Nanobody mutations against a Leucobacter pentapeptide repeat protein

The chemical problem at this site was that greasy and charged side chains sat side by side on a helix, a strand and the neighbouring loops. A binder had to cover methionine, leucine and valine without stranding nearby acids and arginines away from water. The target was a pentapeptide repeat-containing protein from Leucobacter sp. OH1287, and the binder was a 113-residue nanobody (VHH).

Target sequence: MSMEKLTRSQVKYMVARARSEKRLVLFQDVDLSGVNLENLDLRKVTFRRVKLYDTVFNRSDLRNATFMDCDLTRANFSFVDARNIHIRWCVFDPERWRVSDTCRLGSCER

Starting nanobody: DVQLQASGGGSVQAGGSLRLSCVASQNIDRFYFSGWYRQVPGSQRERVALIFDVSTTFAGSVEGRFTISRDNAKNSIYLQMNNLKPEDSAVYYCRAYAYNFYWGQGTQVTVSS

Predicted starting complex, target first:
């Protein structure tokens, strides 16, 4: 079954709604590939089994965000706030990820 | 544990109209979005329309001819199909999302040329 492809506006709506309801902000089994998610407050957002291929997070606040079982290939994390980010079981460009205890997101900080 | 029941399918001549209904077993306010999909035998299901509160999106082939709406009091999501074409013939399914996806049973739409 193809994953549902969402837009930036739909993501913003779902984040805002979950927060207004004081619920976990969770994206699960959706396709956000190539989506522009720049300059967003994405603190404590969880992405589980999400396609994030070529997704742009530049300048977003990702403090305490979680990525589980996601495709992060070619995702751009330039200038993000990634404090306490949690990344598990994700696919990414392994040549850009050489620091074992702190994952650096964005343009291959080695 | 959400159940969705789609109805309103049938046979019409090209140019005709049908209205599909999808009734949820729970309050539809809990859905972040819902929509309609269709499938012809031997093909994958394709998205027809989505609704995210008041914002809607449509497949290009149905834009301008179909509308989607919801009625929270009746726990229902509707697809109004106007100016129907033979290529719109398919089994139509409703779908909803609240962290997990839920599917309704299909309802057959047949458009005669």

All the structures and binding effects here came from computer prediction, not from bench experiments. Numbering runs sequentially along each chain, with no antibody scheme, and residues belong to the nanobody unless labelled as the target's. Each mutant was made from the parent sequence, meaning the best design up to that point, and compared with it.

1. It seemed from the prediction that F31E, placed in the parent sequence, was strongly unfavorable to binding. F31 in CDR1 had hydrogen bonded to target R17 through its backbone, and the mutant could not be placed reliably on the target. Glutamate has the same backbone groups, so that bond alone did not explain the result. Perhaps the ring helped hold the loop in shape. The mutation was dropped.

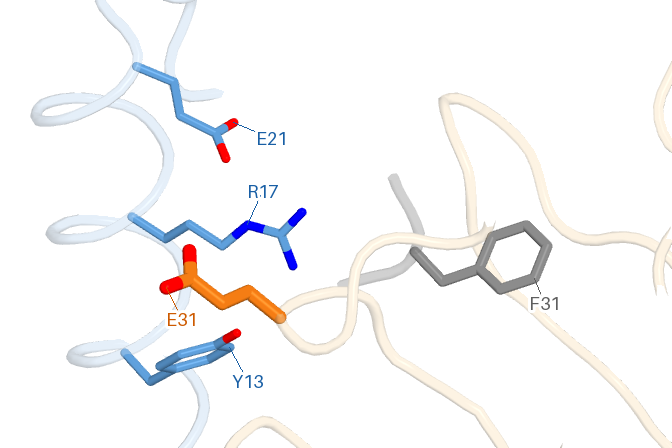
F31E laid onto the parent pose near target Y13, R17 and E21, with the old side chain gray, the new one orange and target residues blue. Only one of the repeated predictions is pictured each time, with dashes for its possible hydrogen bonds; the description keeps to bonds found in a majority of the models.

2. F33N with R95W — predicted call: much worse. F33 in CDR1 had rested against target E4, L6 and M14, while R95 in CDR3 formed a salt bridge with that same E4. No convincing complex survived. Losing a hydrophobic ring or removing the acid's charge partner could each have been enough, and neither mutation was kept.

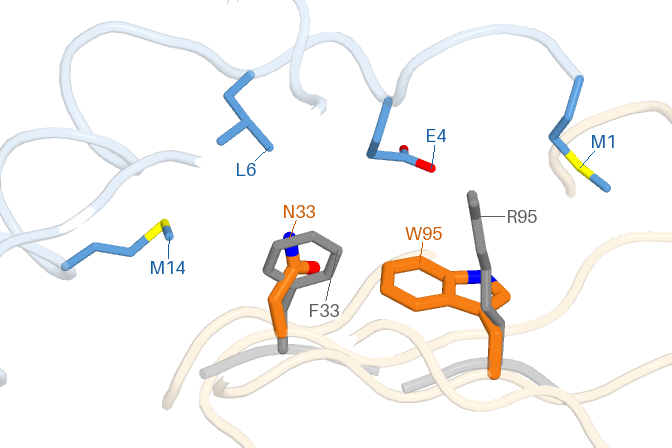
F33N and R95W overlaid on the parent pose, with target M1, E4, L6 and M14.

3. In silico, S55D left the expected affinity about where it was. Neither serine nor aspartate at this CDR2 position made a lasting contact with the target, so the added charge probably just faced water. The parent sequence stayed unchanged.

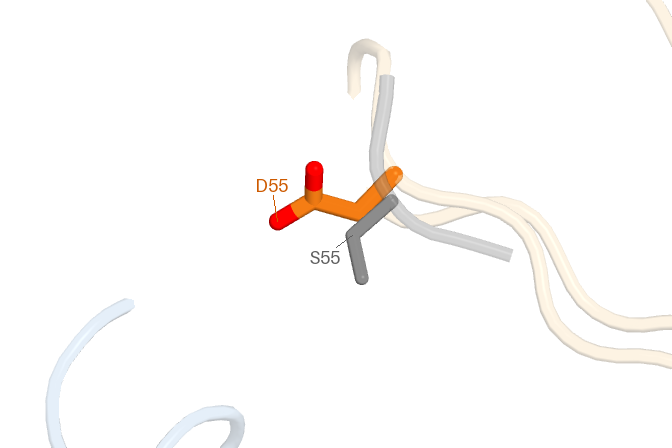
S55D, with no target residue close enough to be drawn.

4. F52L appeared to be unfavorable to predicted binding. F52 in CDR2 had lain against Q10 and Y13 on the target helix, and with leucine the binding pose became uncertain. Leucine is also hydrophobic, which suggested that this spot needed the breadth or flatness of a ring. F52 was retained.

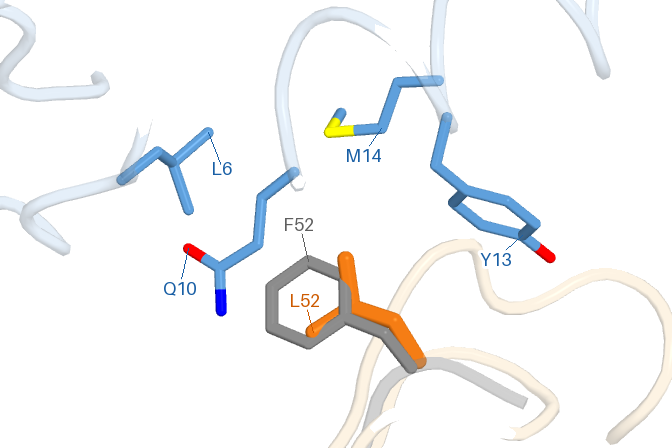
F52L beside target L6, Q10, Y13 and M14.

5. Y32Q with F33Y — computed call: much worse. In CDR1, Y32 had covered target M14 and R17, and F33 had touched target E4, L6 and M14. The mutant found no dependable docking position. Glutamine offered less nonpolar surface, and the new tyrosine may have pushed a hydroxyl into a greasy spot, but the two effects could not be separated. Both were discarded.

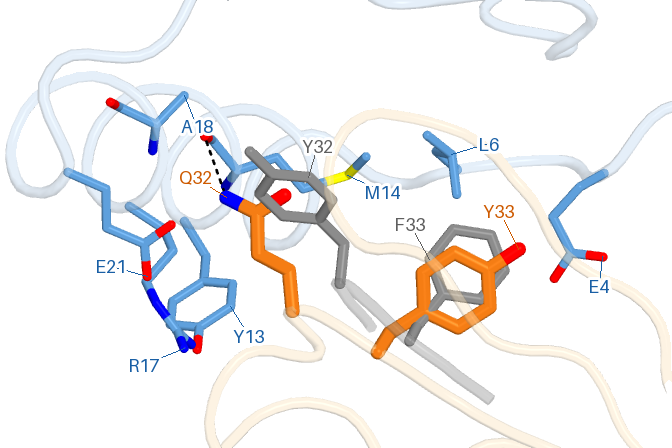
Y32Q and F33Y with target E4, L6, Y13, M14, R17 and A18.

6. In silico, Y97F sharply lowered the expected affinity. Y97 in CDR3 had packed against target M14 and V30 and hydrogen bonded to the backbone of target Q28. Removing only its hydroxyl left the model unsure of the whole complex. The likely reading was that this hydroxyl fixed the ring to the target strand and satisfied a backbone group that would otherwise be buried unpaired. Y97 stayed.

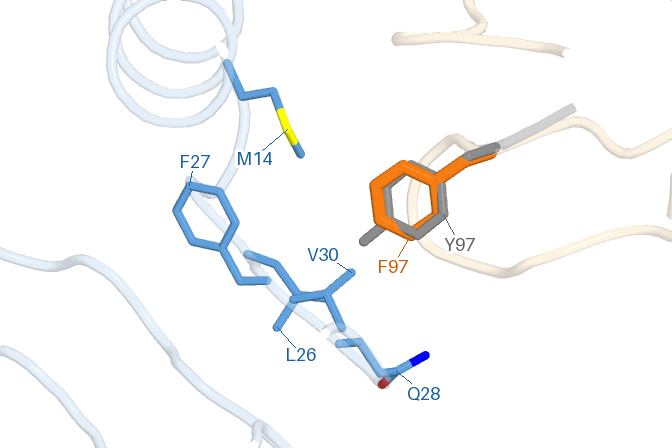
Y97F near target M14, L26, F27, Q28 and V30.

7. It seemed that D29T with Y99L was unfavorable to modelled binding. T29 in CDR1 preserved the backbone hydrogen bond to target R17. L99 in CDR3 still touched target L26 and kept the backbone bond to target Q28, but lost the tyrosine's bond to the backbone of target L24. New contacts from R45 to target M1 and from F101 to target D29 did not compensate. The missing hydroxyl was a plausible cause, although the lost charge at position 29 could have contributed. The pair was dropped.

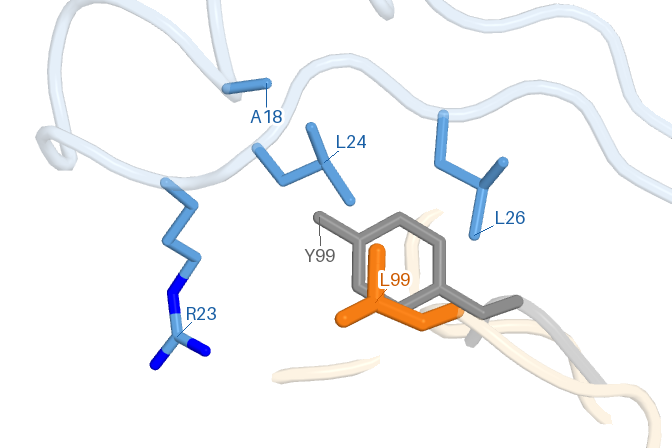
Y99L with target A18, R23, L24 and L26.

8. F31M with Y99N — predicted call: much worse. The parent's links from F31 to target R17, and from Y99 to target L24, L26 and Q28, gave way to an unresolved pose. Asparagine is short and polar, a poor cover for a leucine, and methionine may not have supported CDR1 as the ring did. Neither could be blamed individually, and neither was kept.

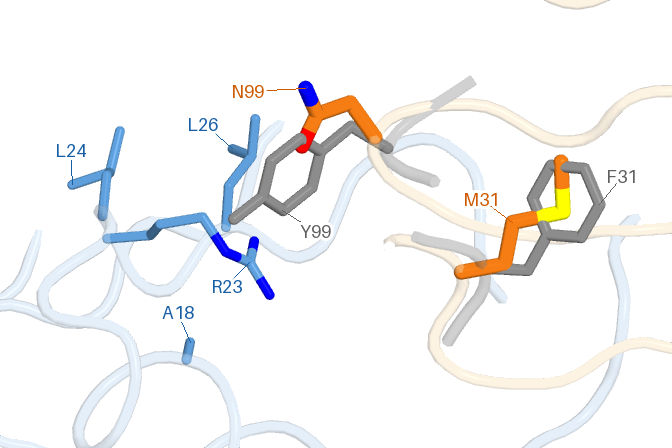
Y99N, from the mutant that also carried F31M, near target A18, R23, L24 and L26.

9. In silico, Y32M with F101Y raised the expected affinity. M32 covered target M14 and R17 as the tyrosine had. In CDR3, F101 had touched target E4 and V30, whereas Y101 packed against target E4 and D29 and hydrogen bonded to the backbone of both. R47 gained packing against target E4, and R95 a bond to the backbone of target S2. Meanwhile F33 lost target M14, and the bonds from Y99 to target L24 and from N100 to target Q28 disappeared. The new hydroxyl bridging two stretches of target backbone looked like the source of the gain, though this mutant alone could not show that. It became the parent sequence.

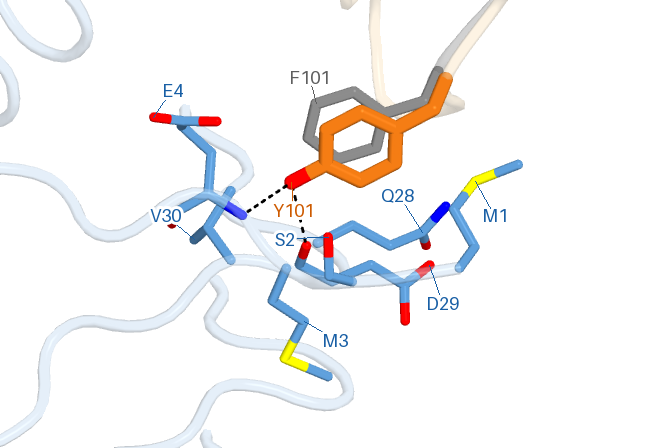
F101Y among target M1, S2, M3, E4, Q28, D29 and V30.

10. F33Y with R95L looked strongly unfavorable to computed binding. F33 had been touching target E4 and L6, and R95 had both the salt bridge to target E4 and the bond to the backbone of target S2. Leucine could supply neither polar interaction, and no trustworthy pose emerged. As before, positions 33 and 95 had each changed in company, so the blame remained unassigned. The parent sequence stood.

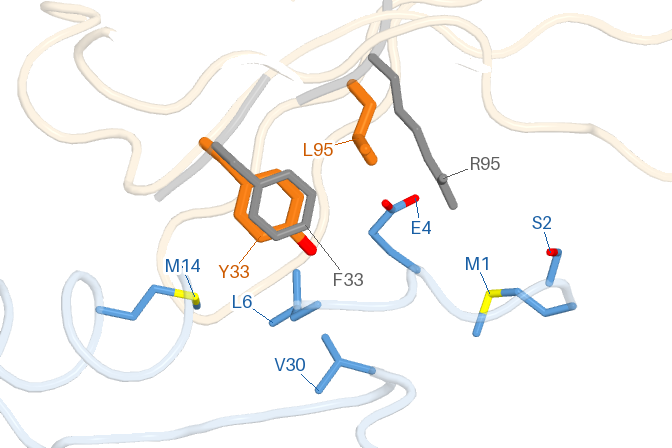
F33Y and R95L with target M1, S2, E4, L6, M14 and V30.

11. D53N with Y101A — modelled call: much worse. D53 in CDR2 had leaned on target Y13, and Y101 had bridged target E4 and D29. The mutant did not settle into a credible complex. Asparagine is close to aspartate in shape, whereas alanine removed both ring and hydroxyl, making Y101A the likelier culprit. Both were dropped.

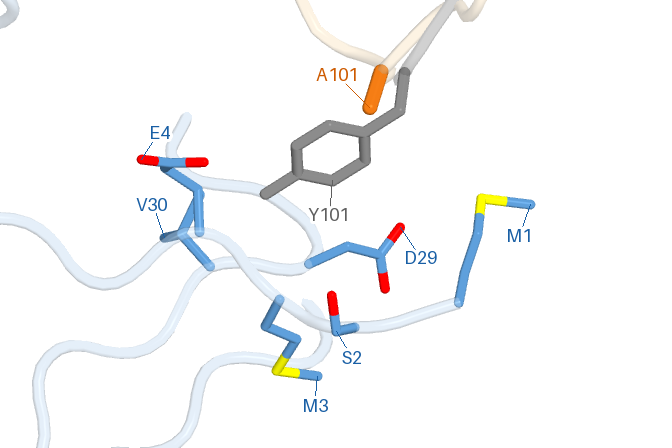
Y101A near target M1, S2, M3, E4, D29 and V30.

12. In silico, F31D with L50H greatly lowered the expected affinity. F31 had its backbone bond to target R17, and L50 in CDR2 had packed against target E4. The mutant's placement was too uncertain to read contacts from. Histidine may have crowded the acid, but every replacement of F31 had now appeared in a much poorer design, consistent with a structural role for the ring. Neither mutation went forward.

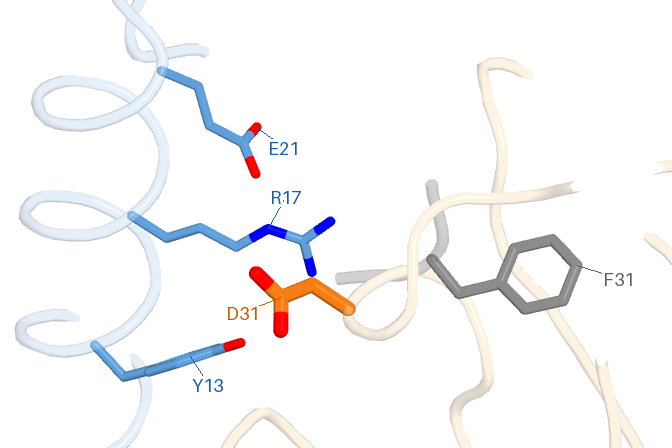
F31D superimposed on the parent pose, with target Y13, R17 and E21.

13. It seemed that F52V with Y99W was strongly unfavorable to predicted binding. V52 still touched target Q10 and Y13 but no longer reached target M14. W99 kept target L26 and added target A18, while losing the backbone bond to target Q28. Elsewhere F33 picked up target M14 and V30, S55 bonded to target Q10, and Y97 lost target V30. This reshuffling did not fully explain so large a drop, though the result agreed with the earlier cost of shrinking F52. The pair was discarded.

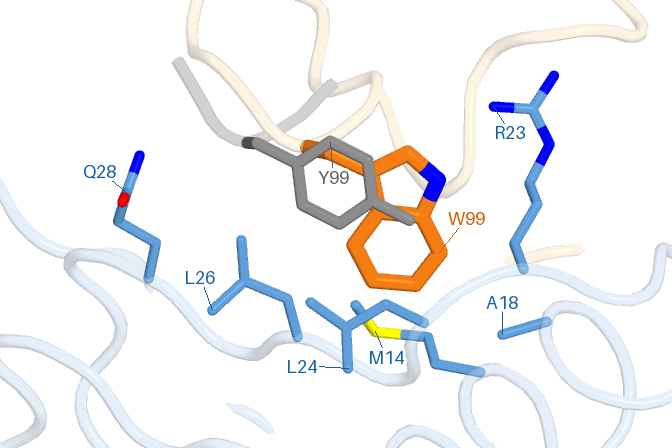
Y99W with target M14, A18, R23, L24, L26 and Q28.

14. D53G with A98F — predicted call: better. G53 traded side-chain packing on target Y13 for a backbone hydrogen bond to it. A98 in CDR3 had made no persistent contact, but F98 reached target R23, and aromatic rings pack well along arginine. M32 added target A18, and the bonds from Y99 to the backbone of target L24 and from N100 to target Q28 returned. Glycine's flexibility, the new ring or both could have improved the seating. Both entered the parent sequence.

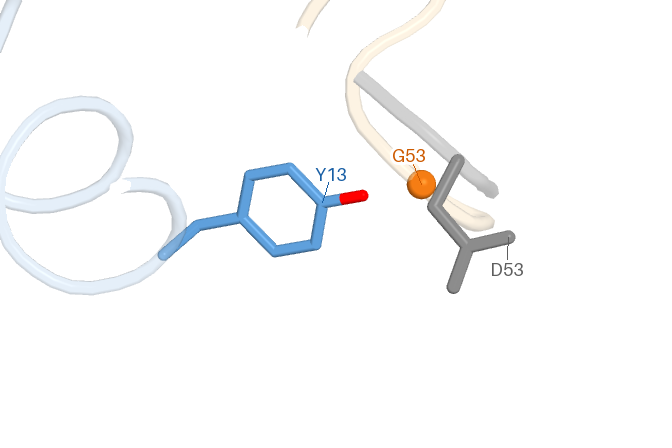
D53G next to target Y13.

15. In silico, M32Y raised the expected affinity. The restored tyrosine packed against target M14 and R17 but gave up methionine's contact with target A18, so the contacts alone did not explain the gain. A rigid ring may simply have fitted the helix better. This also suggested that F101Y had carried the improvement in mutant 9. Y32 was taken into the parent sequence.

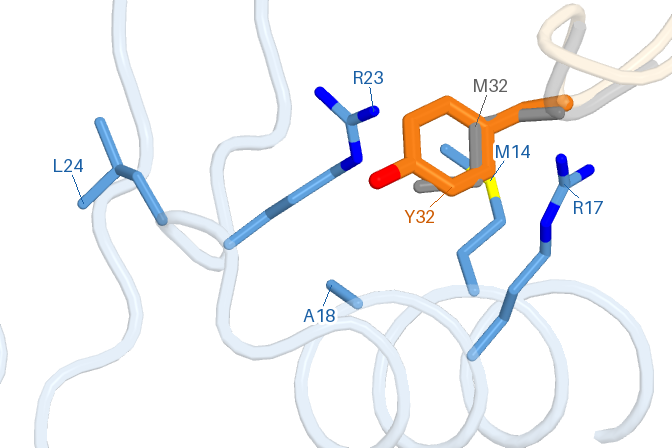
M32Y with target M14, R17, A18, R23 and L24.

16. D29S with N100Q appeared inconsequential for predicted binding. S29 kept the backbone bond to target R17, which needed no particular side chain. N100 in CDR3 had hydrogen bonded to target Q28, whereas the longer Q100 only grazed it, suggesting that this bond mattered little. The parent sequence was left as it was.

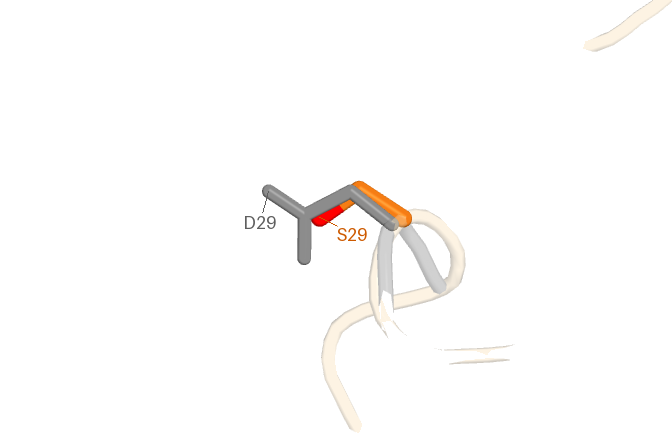
D29S, with no target residue near enough to appear.

The best design overall was mutant 15, which differed from the start by D53G, A98F and F101Y. Its predicted binding was far better than the starting nanobody's, and its interface was modelled with confidence. That model did not retain the G53 bond to target Y13, and it placed R30 near the like charge of target R23.

Final nanobody: DVQLQASGGGSVQAGGSLRLSCVASQNIDRFYFSGWYRQVPGSQRERVALIFGVSTTFAGSVEGRFTISRDNAKNSIYLQMNNLKPEDSAVYYCRAYFYNYYWGQGTQVTVSS

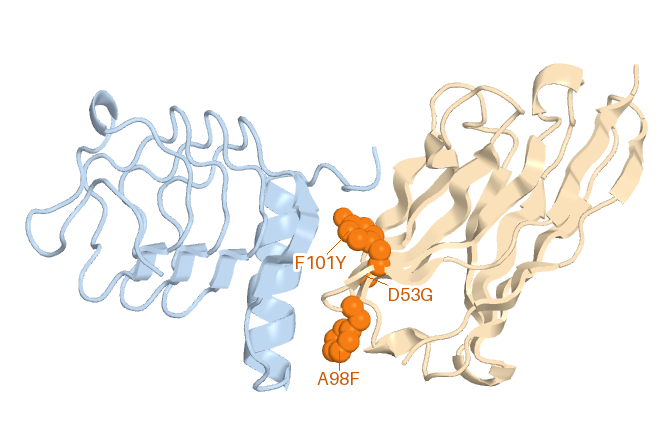
The final complex, with the target pale blue, the binder pale orange and the side chains that differ from the start as orange spheres.

For this target, the predictions favored aromatic cover of the helix, with F52 against target Q10, Y13 and M14, and Y32 against target M14 and R17. In CDR3 they favored tyrosines whose hydroxyls could reach target backbone: Y97 at target Q28 most clearly, then Y101 at target E4 and D29, and Y99 at target L24. Target E4 was held by the positive charges of R47 and R95 and a hydrogen bond from Y37, with F33 and L50 packed around it. Glycine at 53 and phenylalanine at 98 were favored as a pair, while positions 29, 55 and 100 tolerated some polar swaps. The changes to avoid were an acid in place of F31, a smaller aliphatic side chain at 52 and loss of the Y97 hydroxyl. Replacing F33, R95 or Y99, or cutting back Y101, also looked risky, though that evidence came only from double mutants.